# Editing a minibinder against ribonuclease VapC

The target is ribonuclease VapC from Archaea: MVEKKYVDVNIFVYWLAKHPEYGEKAREWIRRIEHSRRGEYITSALTLYELAVILSGLTGKNLREERLVKTIIDAVTKLPSLEVVALKWEDHVRALELMQKHSLDYEDSLHLATALRSKATKIISNNKDFDKTPIKRIF

The starting binder is: NKGKKMIKRMVKALVKLIKELIKNGATKADKKEVDRLYSFIMVLAELDGIDDDDVKELKKLYKKIMR

All structures and binding outcomes here are computed rather than measured.

## Step 1: R9L + V43Y

Does R9L + V43Y improve, impair or maintain binding relative to the starting binder, our reference?

Prediction: It likely impairs binding severely, so the reference stays.

Binder R9 hydrogen-bonds to the target backbone at A17 and K18, while binder V43 rests against target R67, L68 and T71. The variant has no reliable bound structure. Leucine's side chain cannot make those hydrogen bonds, and tyrosine may crowd the space valine fills. Either could be responsible.

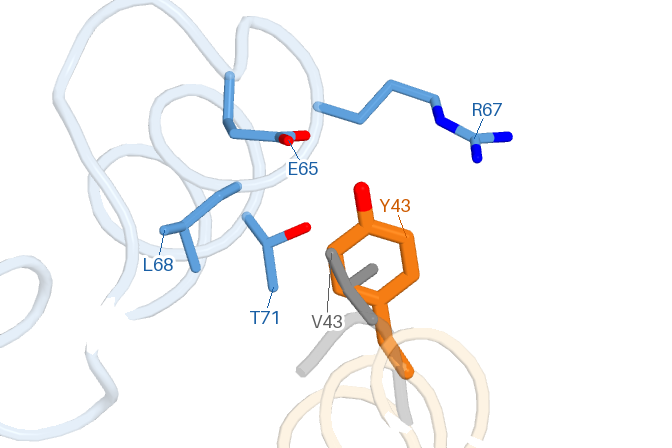
V43Y is shown near target E65, R67, L68 and T71, with the old side chain gray, the new one orange and target residues blue. Throughout, dashed lines are the polar contacts of just the one model drawn; the text counts only contacts that most of the models share.

## Step 2: A13L + E46L

After A13L + E46L, does binding go down?

Prediction: Yes, it is expected to drop sharply, and neither replacement is kept.

In the binder's first helix, A13 lies against target K18. In the second, E46 forms a salt bridge with target R67. Leucine adds bulk at one site and removes the charge at the other, which may be why the variant cannot be placed with confidence.

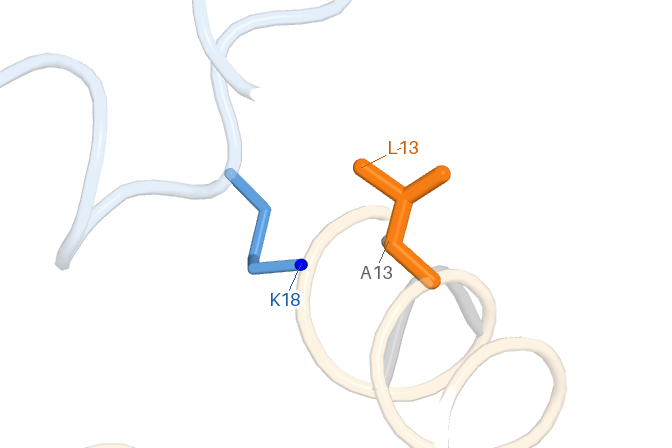
A13L is overlaid on the reference pose beside target K18.

## Step 3: M10H + I41Q + V43E + L44D

Is M10H + I41Q + V43E + L44D predicted to strengthen or weaken binding?

Prediction: To weaken it greatly. The reference holds.

Binder M10 contacts target A17, and binder I41 only grazes target L16 and K18. The binder's V43 and L44 both lean on target L68, with L44 also reaching target T59. All four become polar or charged, and no dependable pose emerges. Burying two carboxylates beside a leucine is probably costly, though that effect is not isolated.

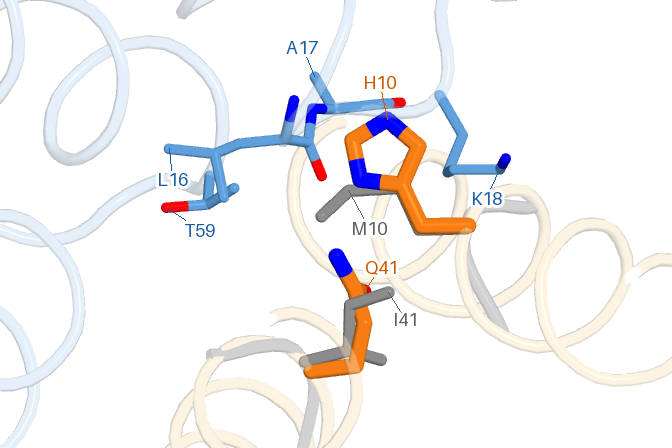
M10H and I41Q are overlaid on the reference pose near target L16, A17, K18 and T59.

## Step 4: G3S + M10Y + E46W + L47R

How does binding shift, if at all, with G3S + M10Y + E46W + L47R?

Prediction: Computed binding shifts far downward, and the variant is dropped.

Binder G3 skims target L58 to G60, and binder M10 meets target A17. Tryptophan forfeits binder E46's salt bridge to target R67, while arginine puts a positive charge where binder L47 lay along target K61 and E65. Repulsion from the target's K61 and R67 is plausible, but the pose is too uncertain to confirm it.

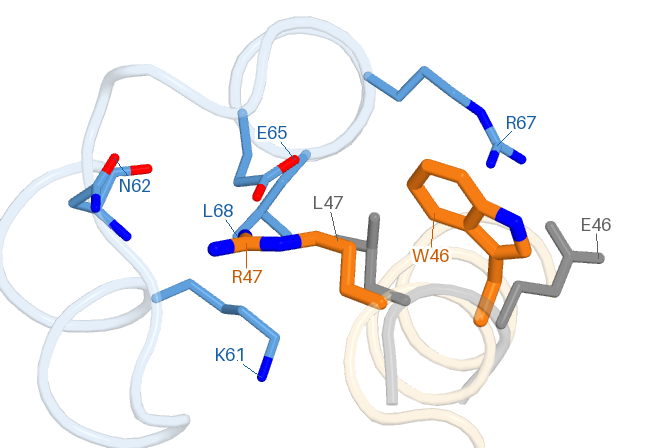
L47R and E46W are overlaid on the reference pose near target K61, E65, R67 and L68.

## Step 5: G3Q + E33R + R36V + F40M

True or false: would G3Q + E33R + R36V + F40M outperform the reference?

Prediction: False, it is expected to bind far less well. Nothing carries forward.

Binder G3 is peripheral, but the others are central to the second helix. E33 pairs with target R27, R36 pairs with target E34, and F40 nestles among target L16, L55, L68 and I72. Reversing one charge, deleting another and removing the ring plausibly undermines all three sites. No convincing complex is found.

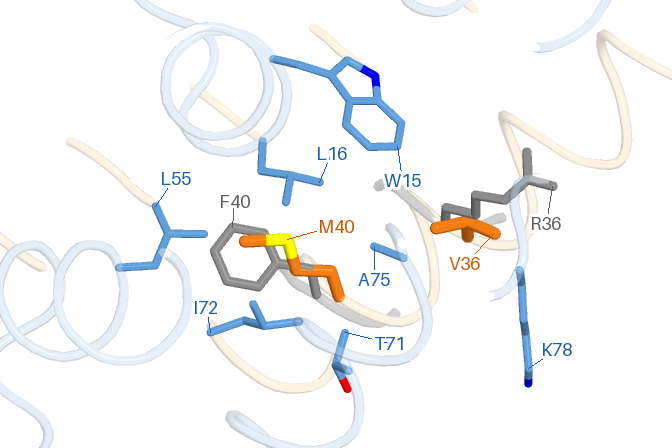
F40M and R36V appear with target W15, L16, L55, I72, A75 and K78.

## Step 6: R9Q + L44H

Does R9Q + L44H weaken or strengthen binding?

Prediction: It weakens modelled binding greatly, leaving the reference in place.

Glutamine may fall short of the target backbone at A17 and K18, which binder R9 reaches. Histidine brings a rigid, polar ring to where binder L44 meets target T59 and L68. These explanations are inferred from the old contacts, since the new ones cannot be established.

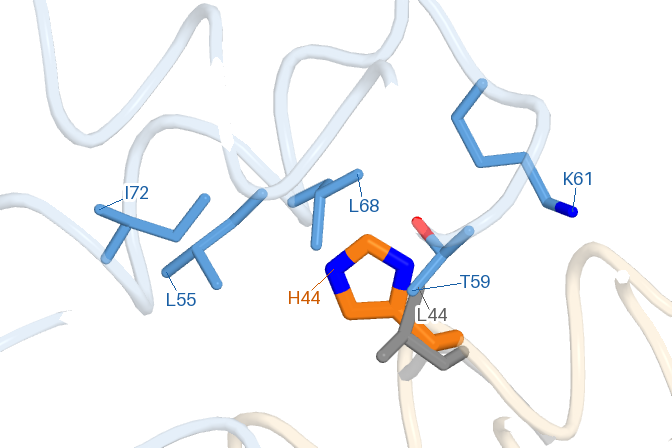
L44H is overlaid on the reference pose among target L55, T59, K61, L68 and I72.

## Step 7: L17F + E33Q + L37V + S39M

What is your estimate for L17F + E33Q + L37V + S39M: is binding improved, impaired or maintained?

Prediction: Likely impaired by a wide margin. The reference stays.

Binder L17 and E33 both contact target R27, binder L37 sits against target W15, L16 and K18, and binder S39 brushes target T71. The variant finds no settled position. Glutamine cannot keep E33's salt bridge, and valine may be too short to substitute for L37.

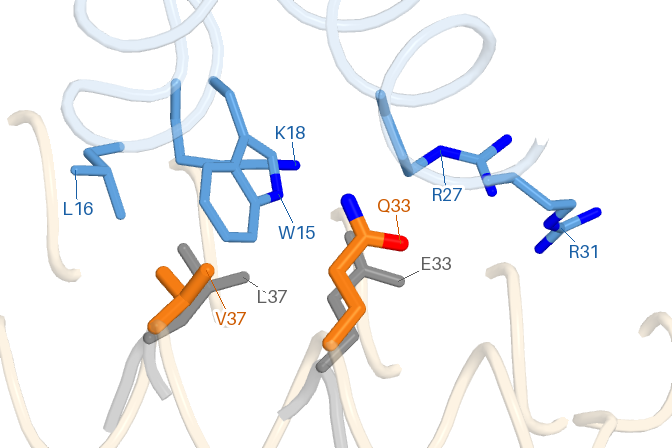
E33Q and L37V appear with target W15, L16, K18, R27 and R31.

## Step 8: G3L + M6G + L17F + S39A

Does binding fall after G3L + M6G + L17F + S39A?

Prediction: Yes, computed binding falls, so these replacements are set aside.

Binder L3 and A39 turn glancing contacts into packing against target T59 and T71, respectively, and binder F17 still meets target R27. However, binder G6 loses methionine's light touch on target L58 and T59, and binder I7 comes away from T59. Glycine may loosen the first helix. New contacts do not guarantee a better design.

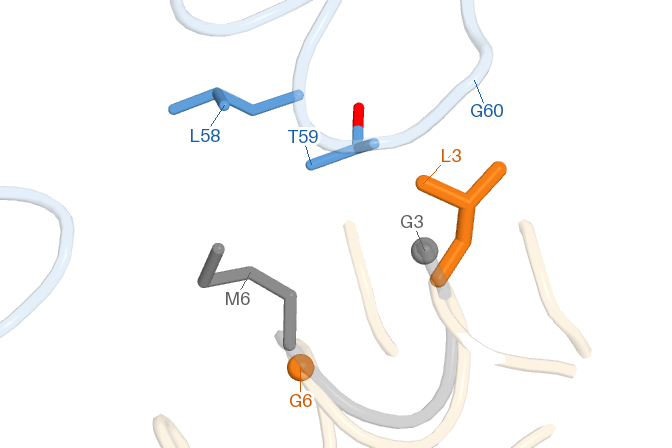
G3L and M6G appear beside target L58, T59 and G60.

## Step 9: F40D + L47V

Should we expect F40D + L47V to strengthen or weaken binding?

Prediction: We expect much weaker binding and keep the reference.

Aspartate puts a small, charged group where binder F40 fills the hydrophobic patch of target L16, L55, L68 and I72. Valine shortens binder L47, which lies along target K61 and E65. No trustworthy pose results. Charge in a greasy patch is the stronger chemical suspect, although the two effects are not separated.

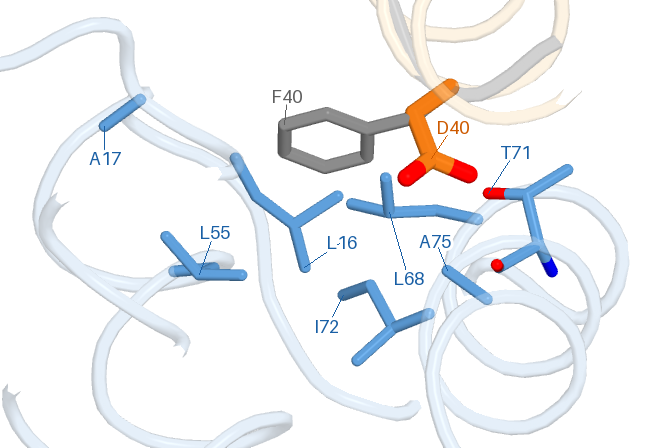
F40D is overlaid on the reference pose among target L16, L55, L68 and I72.

## Step 10: D30L + L37F

Can you tell which way binding moves with D30L + L37F?

Prediction: Modelled binding moves steeply downward, and the pair is discarded.

Binder D30 forms salt bridges with target R27 and R31, which leucine cannot do. Phenylalanine keeps binder position 37 hydrophobic, but its ring may fit poorly against target W15, L16 and K18. Where the variant would sit remains unresolved.

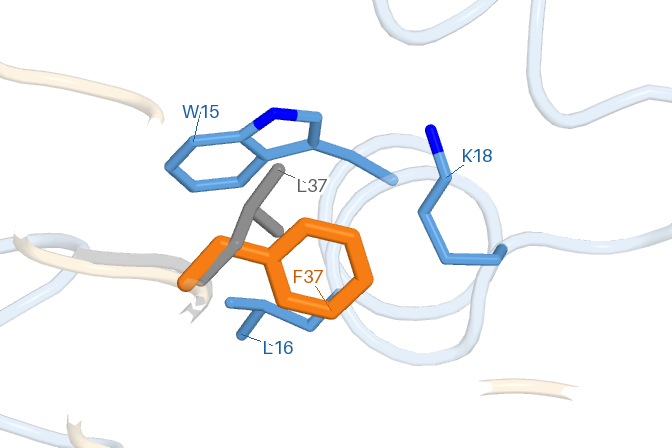
L37F is overlaid on the reference pose beside target W15, L16 and K18.

## Step 11: M6Y + A13W + E33V + L37Y

Is it true that M6Y + A13W + E33V + L37Y would beat the reference?

Prediction: No, its predicted binding falls far short. The reference holds.

Large rings replace binder M6, at the fringe near target L58, and binder A13 and L37, which both touch target K18. Valine also removes binder E33's hydrogen bond to target W15 and salt bridge to target R27. Crowding and lost polar pairing could each explain why no credible pose appears.

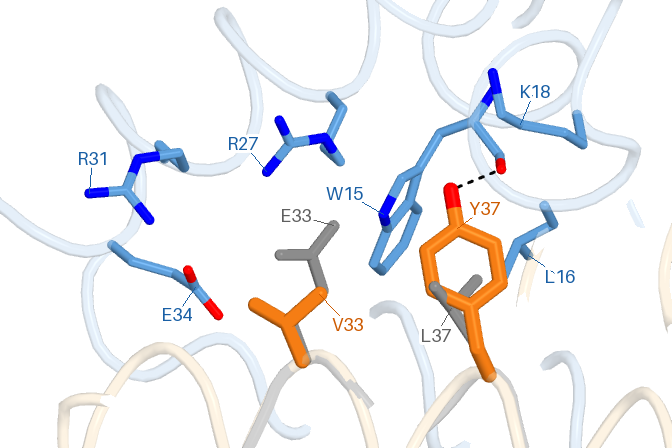
L37Y and E33V appear with target W15, L16, K18, R27, R31 and E34.

## Step 12: R9E + A13I + I41V + L47M

Is binding weaker or stronger with R9E + A13I + I41V + L47M?

Prediction: It is predicted to be weaker, so the reference is unchanged.

Binder I13 retains target K18, and binder M47 retains target K61 and E65, but binder E9 and V41 make no lasting contact. Elsewhere, binder E33 gains a salt bridge to target R31 while losing target W15, and binder D30 loses its bridge to target R27. The cost may partly lie with residues that were never replaced.

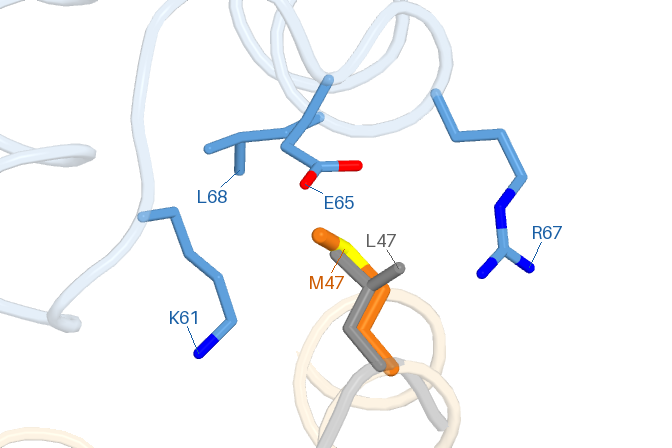
L47M appears beside target K61, E65, R67 and L68.

## Step 13: M10R + K32Y + I41L + L44Y

Would you guess that M10R + K32Y + I41L + L44Y improves, impairs or maintains binding?

Prediction: It likely impairs binding heavily and is not adopted.

Binder K32 only just reaches target E34, and binder I41 is similarly marginal near target L16 and K18. The firmer contacts are binder M10 on target A17 and binder L44 on target T59 and L68. Charge at the former or bulk at the latter may disrupt packing, but there is no reliable structure to check.

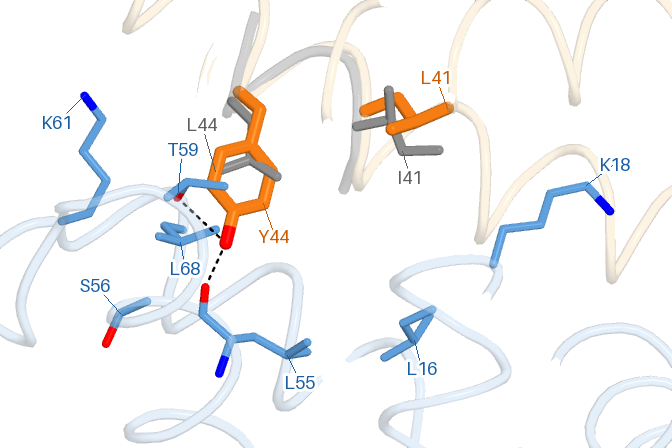
L44Y and I41L appear with target L16, K18, L55, T59, K61 and L68.

## Step 14: A29S + E33D

With A29S + E33D, does binding go down?

Prediction: No, predicted binding goes up instead. This variant becomes the reference.

Binder D33 keeps the hydrogen bond to target W15 and the salt bridge and packing with target R27, though it no longer packs against W15. Binder S29 stays peripheral, brushing target R31 as well as E34 and H35. Farther away, binder M6 now settles on target L58. The shorter acid may hold the same partners in a better geometry, but neither replacement is tested alone.

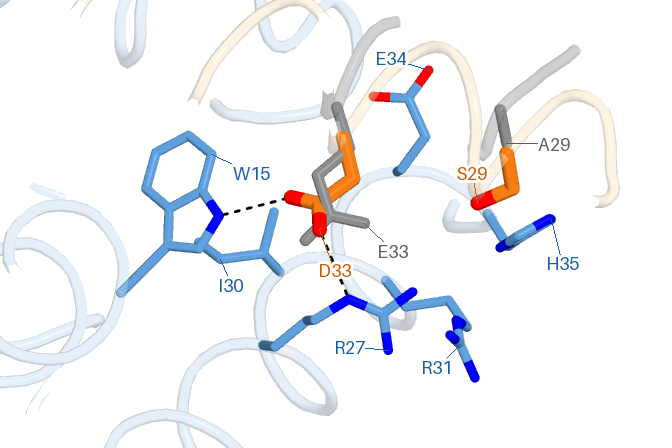
E33D and A29S appear with target W15, R27, R31, E34 and H35.

## Step 15: L17Y + L47R

Is L17Y + L47R predicted to strengthen or weaken binding against this new reference?

Prediction: To weaken it drastically. Neither replacement is kept.

Binder L17 rests on target R27, and binder L47 on target K61 and E65. The variant has no well-defined pose. Position 17 held a ring without losing its contact in step 8, whereas L47R also accompanied the large loss in step 4. That hints at an unwelcome positive charge near target K61 and R67.

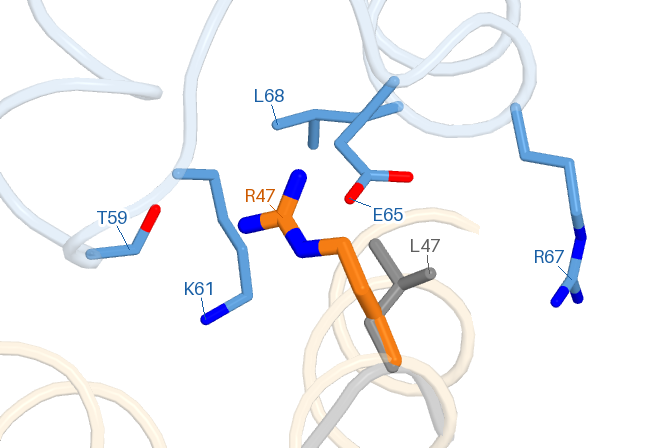
L47R is overlaid on the reference pose near target T59, K61, E65, R67 and L68.

## Step 16: L21V + D30A + F40W + E46M

What shift in binding, if any, comes with L21V + D30A + F40W + E46M?

Prediction: A large downward shift is computed, and the reference stands.

Binder L21 hardly reaches target R27. The other replacements remove binder D30's bridges to target R27 and R31, remove binder E46's bridge to target R67, and enlarge binder F40 within the target's hydrophobic patch. The complex becomes uncertain. Tryptophan may be too big, but the lost charges could suffice.

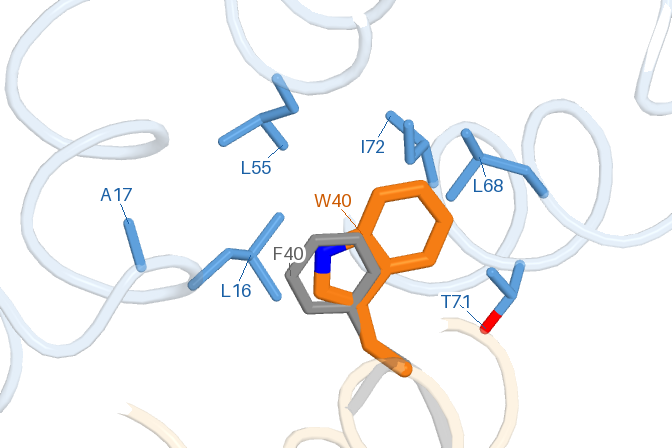
F40W is overlaid on the reference pose among target L16, L55, L68 and I72.

## Step 17: K4V + I7V + K32R + L44A

True or false: would K4V + I7V + K32R + L44A outperform the reference?

Prediction: True, it is expected to bind better, and it becomes the reference.

Binder position 4 has no steady target contact before or after, and binder V7 keeps I7's contact with target T59. Binder R32 bridges to target E34, as K32 does in the step 14 design. Binder A44 keeps target T59 but gives up L68, while binder R36 and S39 gain packing on target A75 and T71, respectively. Smaller side chains may let the second helix settle closer, though no single replacement can take the credit.

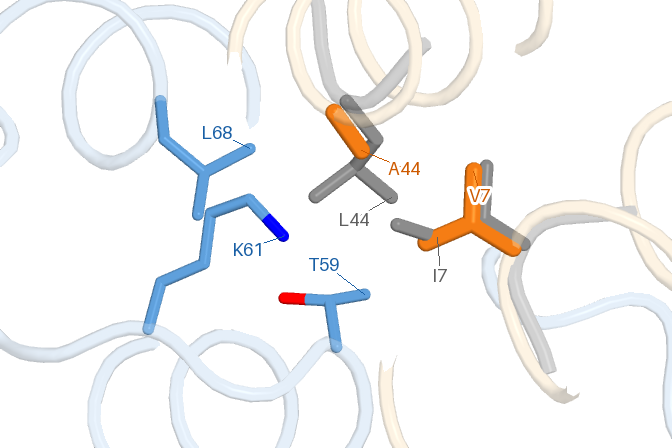
L44A and I7V appear beside target T59, K61 and L68.

## Step 18: S29H + R32Y + R36F + F40S

Does S29H + R32Y + R36F + F40S weaken or strengthen binding?

Prediction: It weakens predicted binding greatly, so the reference remains.

Binder S29 lies at the rim, near target H35. Replacing binder R32 and R36 removes their salt bridges to target E34, and serine is unlikely to fill the space binder F40 occupies among target L16, L55, L68 and I72. Losing both charge pairing and packing probably explains why no clear pose survives.

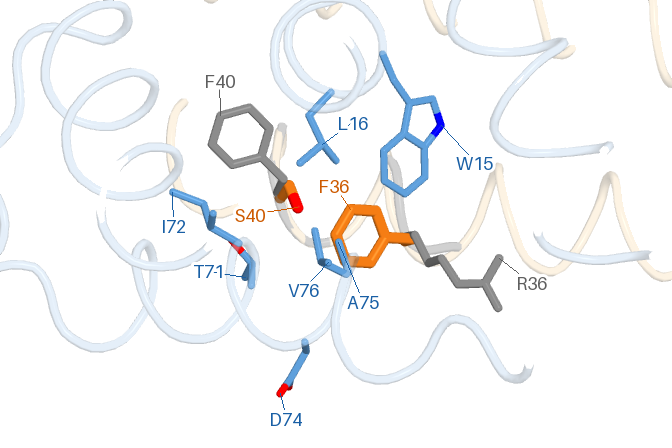
R36F and F40S are overlaid on the reference pose near target W15, L16, T71, I72 and A75.

## The resulting design: K4V + I7V + A29S + K32R + E33D + L44A

The best design combines the replacements from steps 14 and 17. Its interface is modelled with confidence, and it is predicted to bind far better than the start.

Its sequence is: NKGVKMVKRMVKALVKLIKELIKNGATKSDKRDVDRLYSFIMVAAELDGIDDDDVKELKKLYKKIMR

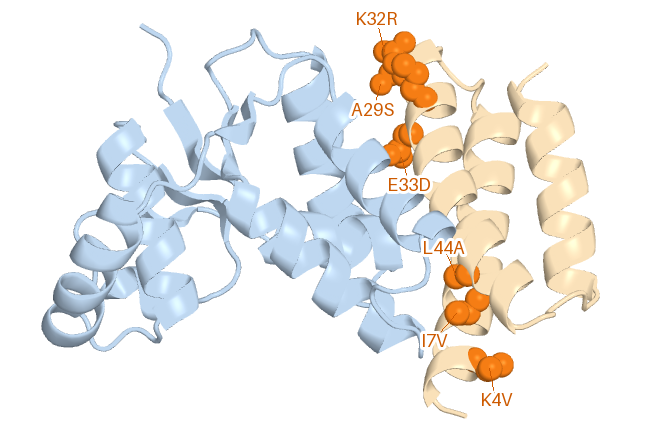
The final complex shows the target in pale blue and the binder in pale orange, with side chains that differ from the start as orange spheres.

## What does VapC want from a binder?

The predictions favor a hydrophobic center on the binder's second helix: leucine at 37 against target W15, L16 and K18, phenylalanine at 40 among target L16, L55, L68 and I72, and valine at 43 against target R67, L68 and T71. The first helix adds packing through binder M6, V7, M10, A13 and L17.

Around that center, they favor complementary charges. Binder D30 and D33 face target R27, with D30 also reaching target R31 and D33 hydrogen-bonding to target W15. Binder R32 and R36 face target E34, and binder E46 and D48 pair with target R67 and K61, respectively. Binder position 47 fares best as leucine, and position 44 can be as small as alanine.

They disfavor variants that strip those charges, put acids into the hydrophobic center, resize binder L37 or F40, or place a ring at 44 or arginine at 47. Every step changes several residues, so these preferences are inferences from combinations. Both predicted gains preserve the interface's charges and shorten selected side chains within it.